The target was a non-specific serine/threonine protein kinase from Pooideae, possibly a single domain of it.

Target sequence: MATGSNSSSQESKQPGPELPKQLPFDFLKKITNDFGQDRKISGSPFGTLYKGIVPDDGRVIAVKKLQENAPMPADKQFNREVQNVMSLKHDNIVELVGFCCETQKKLVQFDKRYIQADITESLICYEYLPNGSLQENLFEPKGSTKPEIGWDVRFKIIKGICQGLRFLHKLDIPIVHMDLKPENILLDANMVPKIADFALSRVFGQEQTRLCTQTVVGS

Starting minibinder sequence: SRSRELLAFVRDAARGPFGDPEASEQLLNIIFQIILSLFGVDSLARLSRGPRPYTREEVEAAFDALLS

Predicted structure:
């Protein structure tokens, strides 16, 4: 977060939420330590989530690197996830803070020959949520989610999920998540639930616009 | 009363933008399964080729039992 350069700045009110930024691949590679195993938060057939530590201010973000061989093509997943949620701001929706879709030409070995192939890296960046998923908190509970947490926290989680869904369904162009489950409910430091993973979400009343072209040459 | 208030939030969330009551009931059932997991009553079996939909009466009765 930028601070005032001299005394207390005229911008005393914090600015509204910023729109997600297109981020360079090399930047995301750097902050995740080359997508190192020590930065891995979780993995799935759709992609791997990494912890990214921004060097300038130490801010932590979650970097999702989409899987090339996913059950859904990476460009389709990227477009659904980014386009559907890039401007959403709600306490119970995971905030998308950045994205990357870059095509690189690389020489690869194929059948004893080197050929030039286009390799597209598709990454989606979210706020980092330190308490992980609801699934992790329910089924691997070495922590605090059970005997010490009263019914009030459980109600807060349910209420928050419902408030997030209501927000999505009452948008001018409604969004339906389509993949709601405990793995897709993340918890912040205060155990506030946030709905995540909009890869399968659907927008009612509108065809989706492409943000990332297919893997053909020329972006 | 807390169960009734929470159930109202669940019903509102489950309505969605659907015009199809069956689709709304399916979403209600998904939310309900998450609720049961949260309250430690996750022995709910999923039957047949998908979870059998719960009626509104069944959901309300389960809420009352969980909160009693």

Nothing here was measured: every structure and every effect on binding is a computed prediction.

The first mutant carried the binder substitutions D12H, A13L and F39D. In helix 1, D12 had formed a salt bridge with target R166, while A13 lay against target C162 and L165 and hydrogen-bonded through its backbone to H169. In helix 2, F39 rested on target W151, R154 and I158. The mutant was predicted to bind much more weakly than the starting design, and no reliable complex emerged. Losing the salt bridge, crowding the alanine site and placing a charge on a largely nonpolar patch may each have contributed.

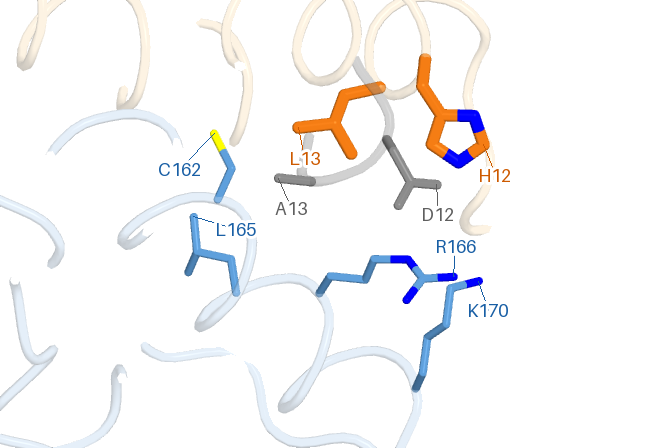
A13L and D12H near target C162, L165 and R166, with old side chains in gray, new ones in orange and target residues in blue. Throughout, dashed lines are the polar contacts of just the one model drawn; the text goes by what most predictions agree on, which may be fewer bonds.

The second mutant combined R2Q, D12E and F39L. Binder R2 had only grazed target F155, D12 paired with R166, and F39 covered the W151 patch. The result was a large predicted loss, with no trustworthy placement on the target. Glutamate preserved the charge and leucine the hydrophobicity, so the cause was unclear.

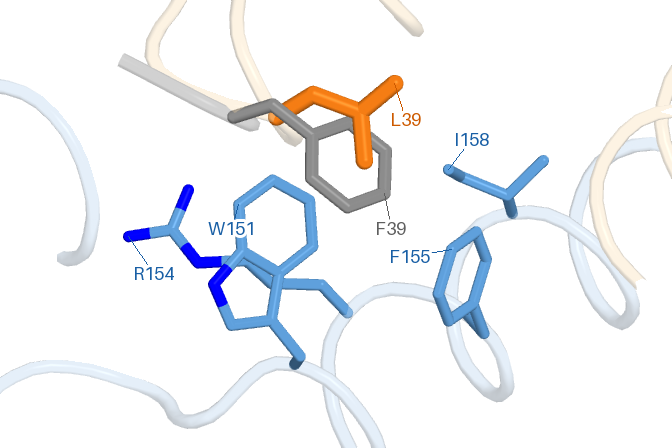
F39L beside target W151, R154, F155 and I158.

D12Y, I35V and L67Y came next, replacing the partner of target R166, a helix 2 contact with I158, and a helix 4 contact with W151 and F155. This mutant underperformed badly in silico. Its binding mode was uncertain, but tyrosine could not have kept the salt bridge, and valine offered less reach toward I158.

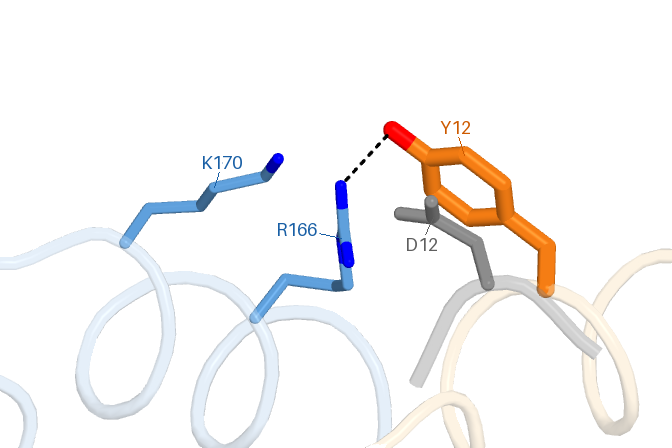
D12Y beside target R166 and K170.

The fourth mutant contained L6W, A13N, I30W and L66I. Binder L6 had contacted target F155 and I158, A13 sat against C162 and L165, I30 touched L180, and L66 brushed W151. The set was expected to reduce affinity sharply and gave no dependable complex. Two tryptophans and a larger, polar residue at position 13 may have been difficult to accommodate.

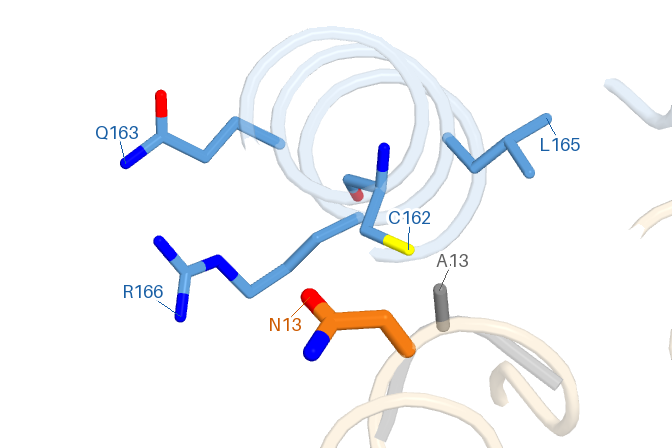
A13N near target C162, L165 and R166.

L6M, I34R and I35L altered the binder's contacts with target F155 and I158 (L6), the L180–P182 loop (I34) and I158 (I35). Binding was predicted to be far weaker, and the binder could not be placed with confidence. Arginine was the most drastic change and could have been repelled by target K181, although its effect was not isolated.

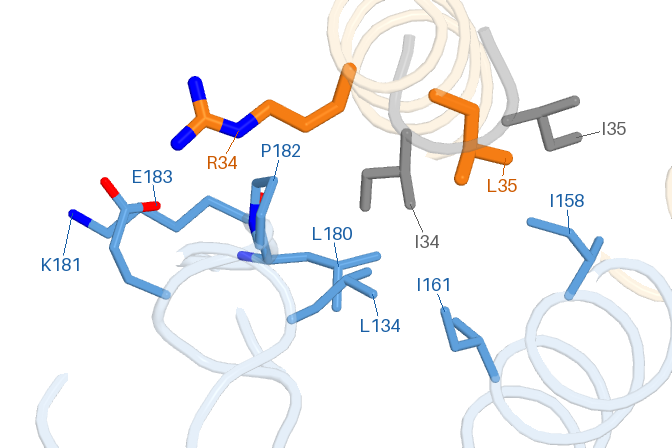
I34R and I35L near target I158, L180, K181 and P182.

The sixth mutant carried I35D, L38F and F39L, all in helix 2. Binder I35 had lain on target I158, L38 on L134, I157 and I158, and F39 on W151, R154 and I158. The substitutions were expected to hurt, and the complex was again poorly defined. Aspartate facing the nonpolar I158 was a plausible liability, as was extra bulk at position 38.

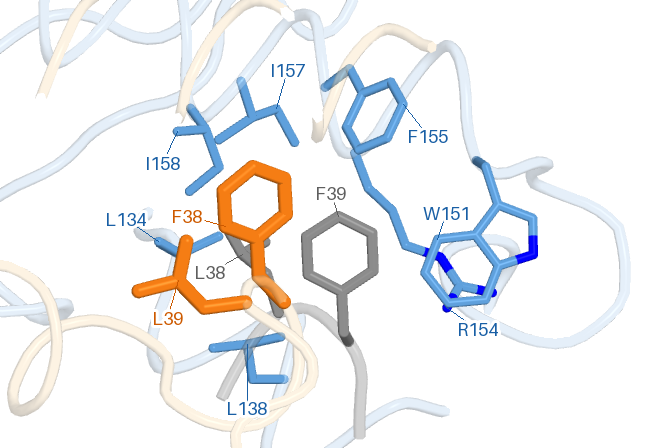
L38F and F39L near target L134, W151, R154 and I158.

Q33R, I34T and L38I also fell in helix 2. Binder Q33 had no persistent target contact, I34 spanned target L180, K181 and P182, and L38 met L134, I157 and I158. This mutant was predicted to bind more tightly and became the current lead, carrying all three substitutions forward.

The binder shifted on the target. T34 retained only L180, I38 contacted L134, K181 and P182, and R33 remained uninvolved. In helix 1, R2, E5 and F9 gained contacts with target W151, F155 and C162, respectively, while P17 left V176, and F39 and L67 left W151. A smaller residue at 34 and a reshaped one at 38 may have let the helices settle more favorably.

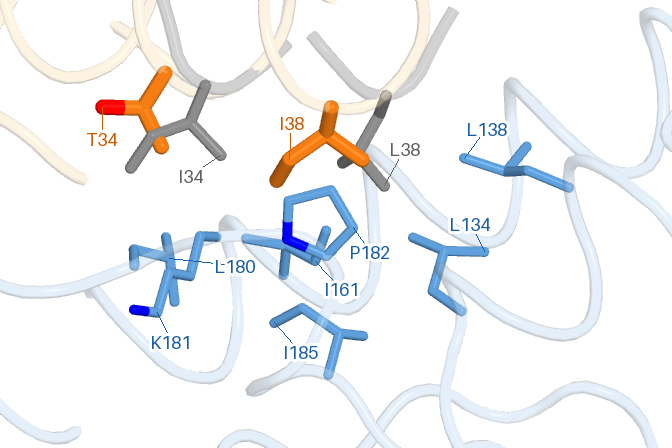
L38I and I34T near target L134, L180, K181 and P182.

R2L, T34Y and L66W were then made in this lead, where R2 lay on target W151 and F155, T34 touched L180, and the L66 backbone hydrogen-bonded to R154. A large predicted loss followed, without a credible bound structure. Bulky rings at positions 34 and 66 may have obstructed the fit.

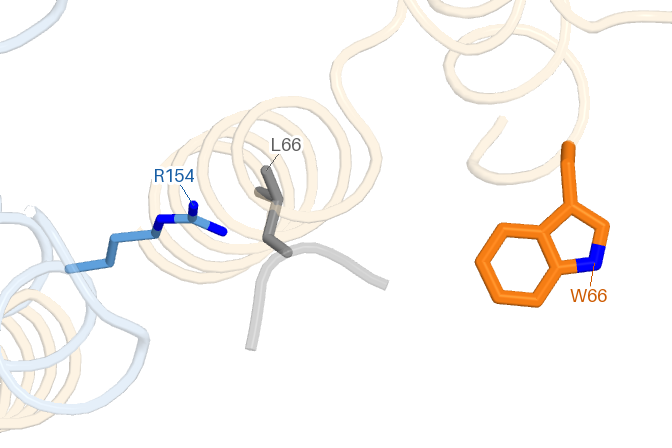
L66W beside target R154.

The ninth mutant combined G16A, L27H, F39L and L66V. Binder G16 had grazed target H169, L27 rested on it, F39 contacted L134, L138, R154, I157 and I158, and L66 made the backbone bond to R154. The mutant outperformed the current lead in silico and replaced it, with all four substitutions retained.

The binder moved again. A16 now lay against target H169, H27 against V176, L39 against F155 and I158, and V66 against W151. R15 gained a backbone hydrogen bond to H169, P17 reached F204 and I30 met L180, while contacts of R2, E5 and L6 with W151 or F155 were lost. Closer engagement around H169 and V176 may have outweighed those losses. F39L had also appeared in two unfavorable mutants, so its effect was either masked there or dependent on context.

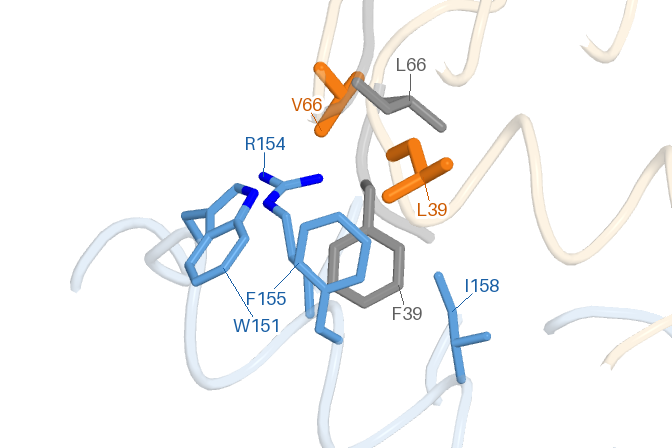
F39L and L66V near target W151, R154, F155 and I158.

R15A, F18D and I30Q followed. In the binder's loop, R15 had made the backbone bond to target H169 and F18 had covered V176, M178 and F204; in helix 2, I30 touched L180. The combination was expected to hurt severely and yielded no reliable complex. Exchanging an aromatic ring for a carboxylate on a hydrophobic surface was a likely cost, though the three effects could not be separated.

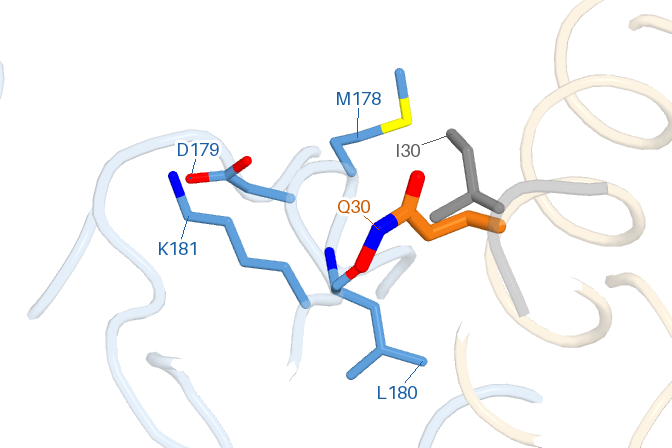
I30Q near target M178, D179, L180 and K181.

The eleventh mutant changed helix 1 through L6I, V10K and A13E. Binder L6 and V10 had only marginal contact with target F155 and C162, respectively, while A13 sat on C162 and made a backbone bond to H169. It was predicted to bind far more weakly, with its position unresolved. Long charged side chains probably suited the C162 surface poorly, and this was the third enlargement of A13 to accompany a loss.

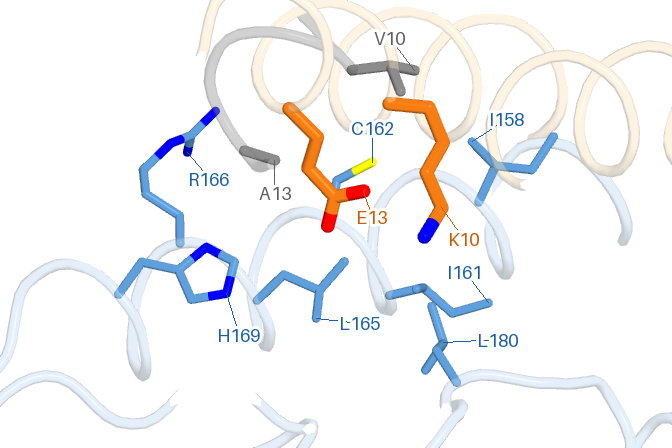
A13E and V10K near target C162, L165, R166 and H169.

F9L, F18E and I38V were examined together. Binder F9 had lain on target K159 and C162, F18 on V176, M178 and F204, and I38 on L134, R154 and I158, with a backbone bond to R154. The outcome was a large predicted loss. L9 and V38 kept their predecessors' partners, and V38 added I157, but E18 made no lasting contact. L6 and A13 gained contacts, whereas A16 lost H169 and L39 lost F155. Removal of the ring at position 18 seemed the likeliest cause.

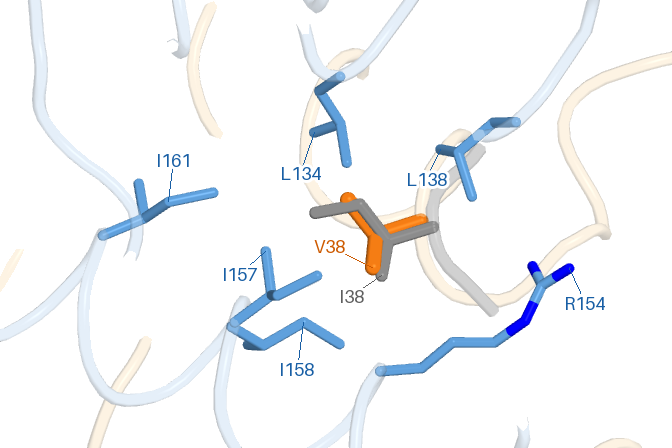
I38V near target L134, R154, I157 and I158.

The thirteenth mutant carried I30Q, I31V and F32L in helix 2. Binder I30 had touched target L180, I31 had touched L165, and F32 had no regular partner on the target. These substitutions were expected to enhance affinity, and all three passed into the new current lead.

Q30 lay along target M178, D179 and L180 and hydrogen-bonded to their backbone. V31 kept L165 and added L180, while L32 stayed out of the interface. A glutamine amide can satisfy exposed loop backbone groups as isoleucine cannot, which plausibly contributed to the gain. The earlier loss with I30Q therefore more likely arose from its companions, R15A and F18D.

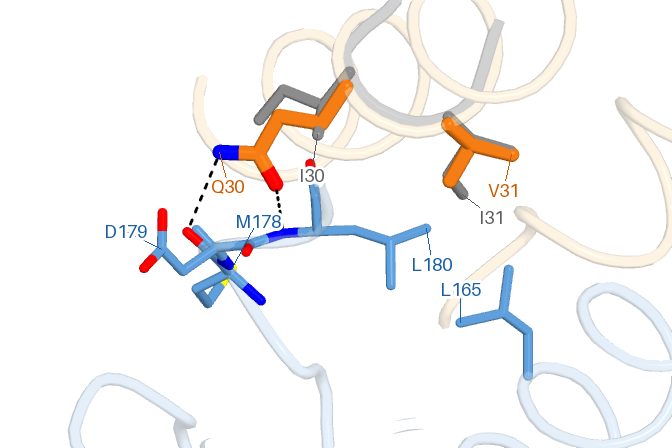
I30Q and I31V near target L165, M178, D179 and L180.

A14T, R15P, I35A and L39V were introduced into that lead. Binder A14 had skimmed target H169, R15 bonded to it through the backbone, I35 contacted I158, and L39 covered W151, F155 and I158. The mutant underperformed by a wide margin in silico. T14 and P15 only brushed H169, A35 scarcely reached I158, and V39 kept only W151. A16 lost H169 and L67 lost F155, despite new contacts from L6 and Q26. Thinner hydrophobic packing and the lost hydrogen bond probably both mattered.

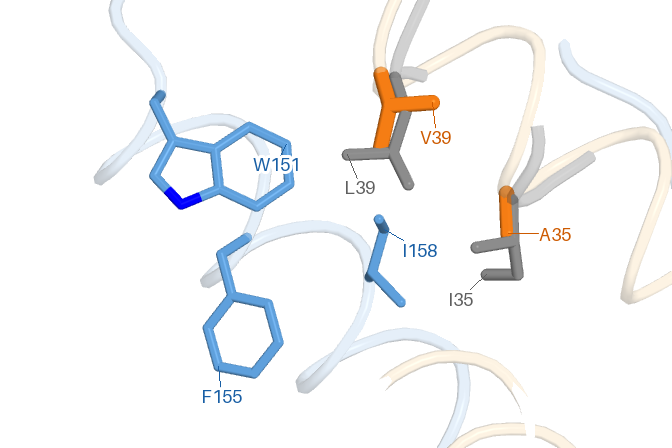
L39V and I35A near target W151, F155 and I158.

The fifteenth mutant combined F9L, A16P and F18D. Binder F9 had contacted target K159 and C162, A16 had contacted H169 and V176, and F18 had contacted V176 and F204. Weaker binding was predicted. L9 preserved its partners, and L6 and A13 gained some, but P16 held only V176 and D18 hardly reached F204. Once more, an acidic residue at 18 appeared unable to replace the ring.

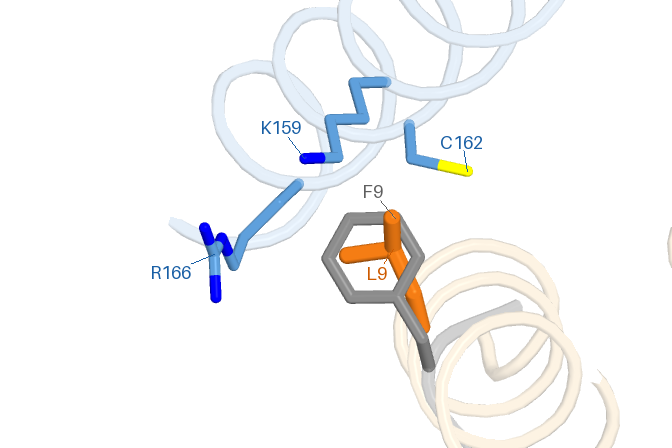
F9L near target K159, C162 and R166.

F9E, R15D and T34G replaced the binder residues that lay on target K159 and C162, bonded to H169, and rested on P182, respectively. They were expected to reduce affinity greatly. E9 formed a salt bridge with K159 but lost C162, D15 kept the backbone bond, and G34 made no stable contact. H27 also lost its packing on H169, and Q30 its bond to D179. An exposed salt bridge apparently could not repay the lost packing, and glycine may have loosened helix 2.

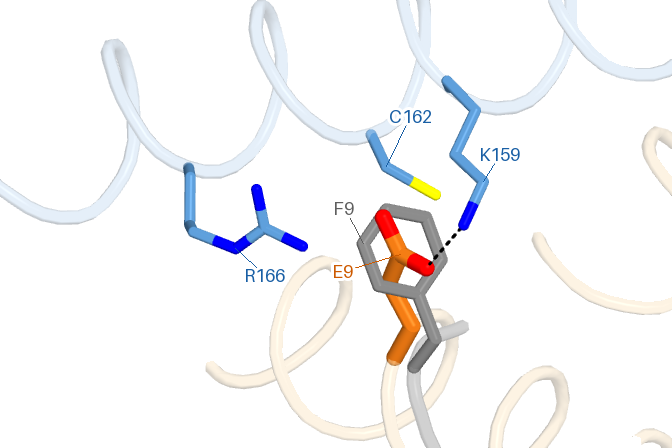
F9E near target K159, C162 and R166.

The seventeenth mutant contained V10S, P17W, F18V and I38E. Binder V10 had grazed target C162, P17 lay on P174, F18 on V176 and F204, and I38 on L134, R154 and I158, with its backbone bond to R154. Binding was predicted to be much weaker, and no convincing complex was obtained. Reshaping the loop and placing a charge between L134 and I158 were both plausible causes.

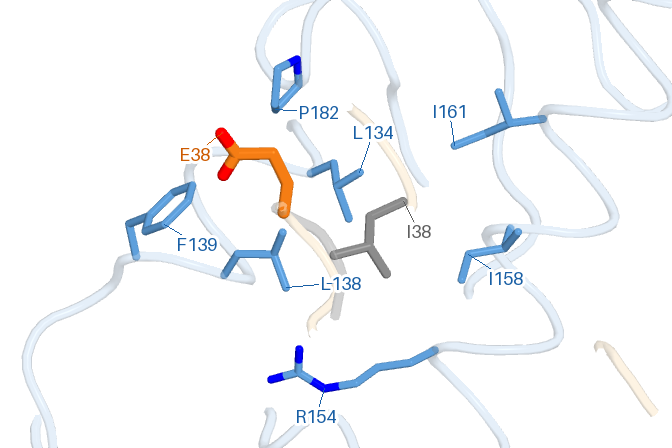
I38E near target L134, R154 and I158.

The best design overall was the thirteenth mutant, which had a confidently modelled interface and was predicted to bind far more tightly than the starting design. It carried G16A, L27H, I30Q, I31V, F32L, Q33R, I34T, L38I, F39L and L66V.

Final sequence: SRSRELLAFVRDAARAPFGDPEASEQHLNQVLRTILSILGVDSLARLSRGPRPYTREEVEAAFDAVLS

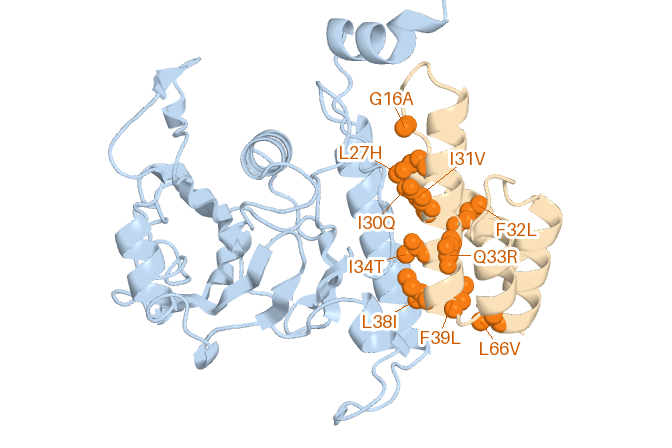
The final complex, with the target in pale blue, the binder in pale orange and side chains that differ from the start as orange spheres.

Because substitutions always came in groups, preferences at single positions remained inferences. The predictions favored medium-sized aliphatic residues at binder positions 35, 38, 39, 66 and 67, covering the target's helical patch of L134, W151, F155 and I158. In helix 1, they favored keeping F9 on target K159 and C162, D12 paired with R166, and a small A13 against C162. The binder's loop fared best with a backbone bond from R15 to target H169, alanine at 16, proline at 17, and the F18 ring on V176 and F204. Helix 2 was best served by H27 hydrogen-bonding to target H169, Q30 bonding to the M178–L180 backbone, and compact V31 and T34 beside L165, L180 and P182.

The predictions disfavored mutants that placed charges on the nonpolar surfaces, enlarged position 13, put a bulky residue or glycine at 34, shortened I35 or L39, or gave up the ring at 9 or 18.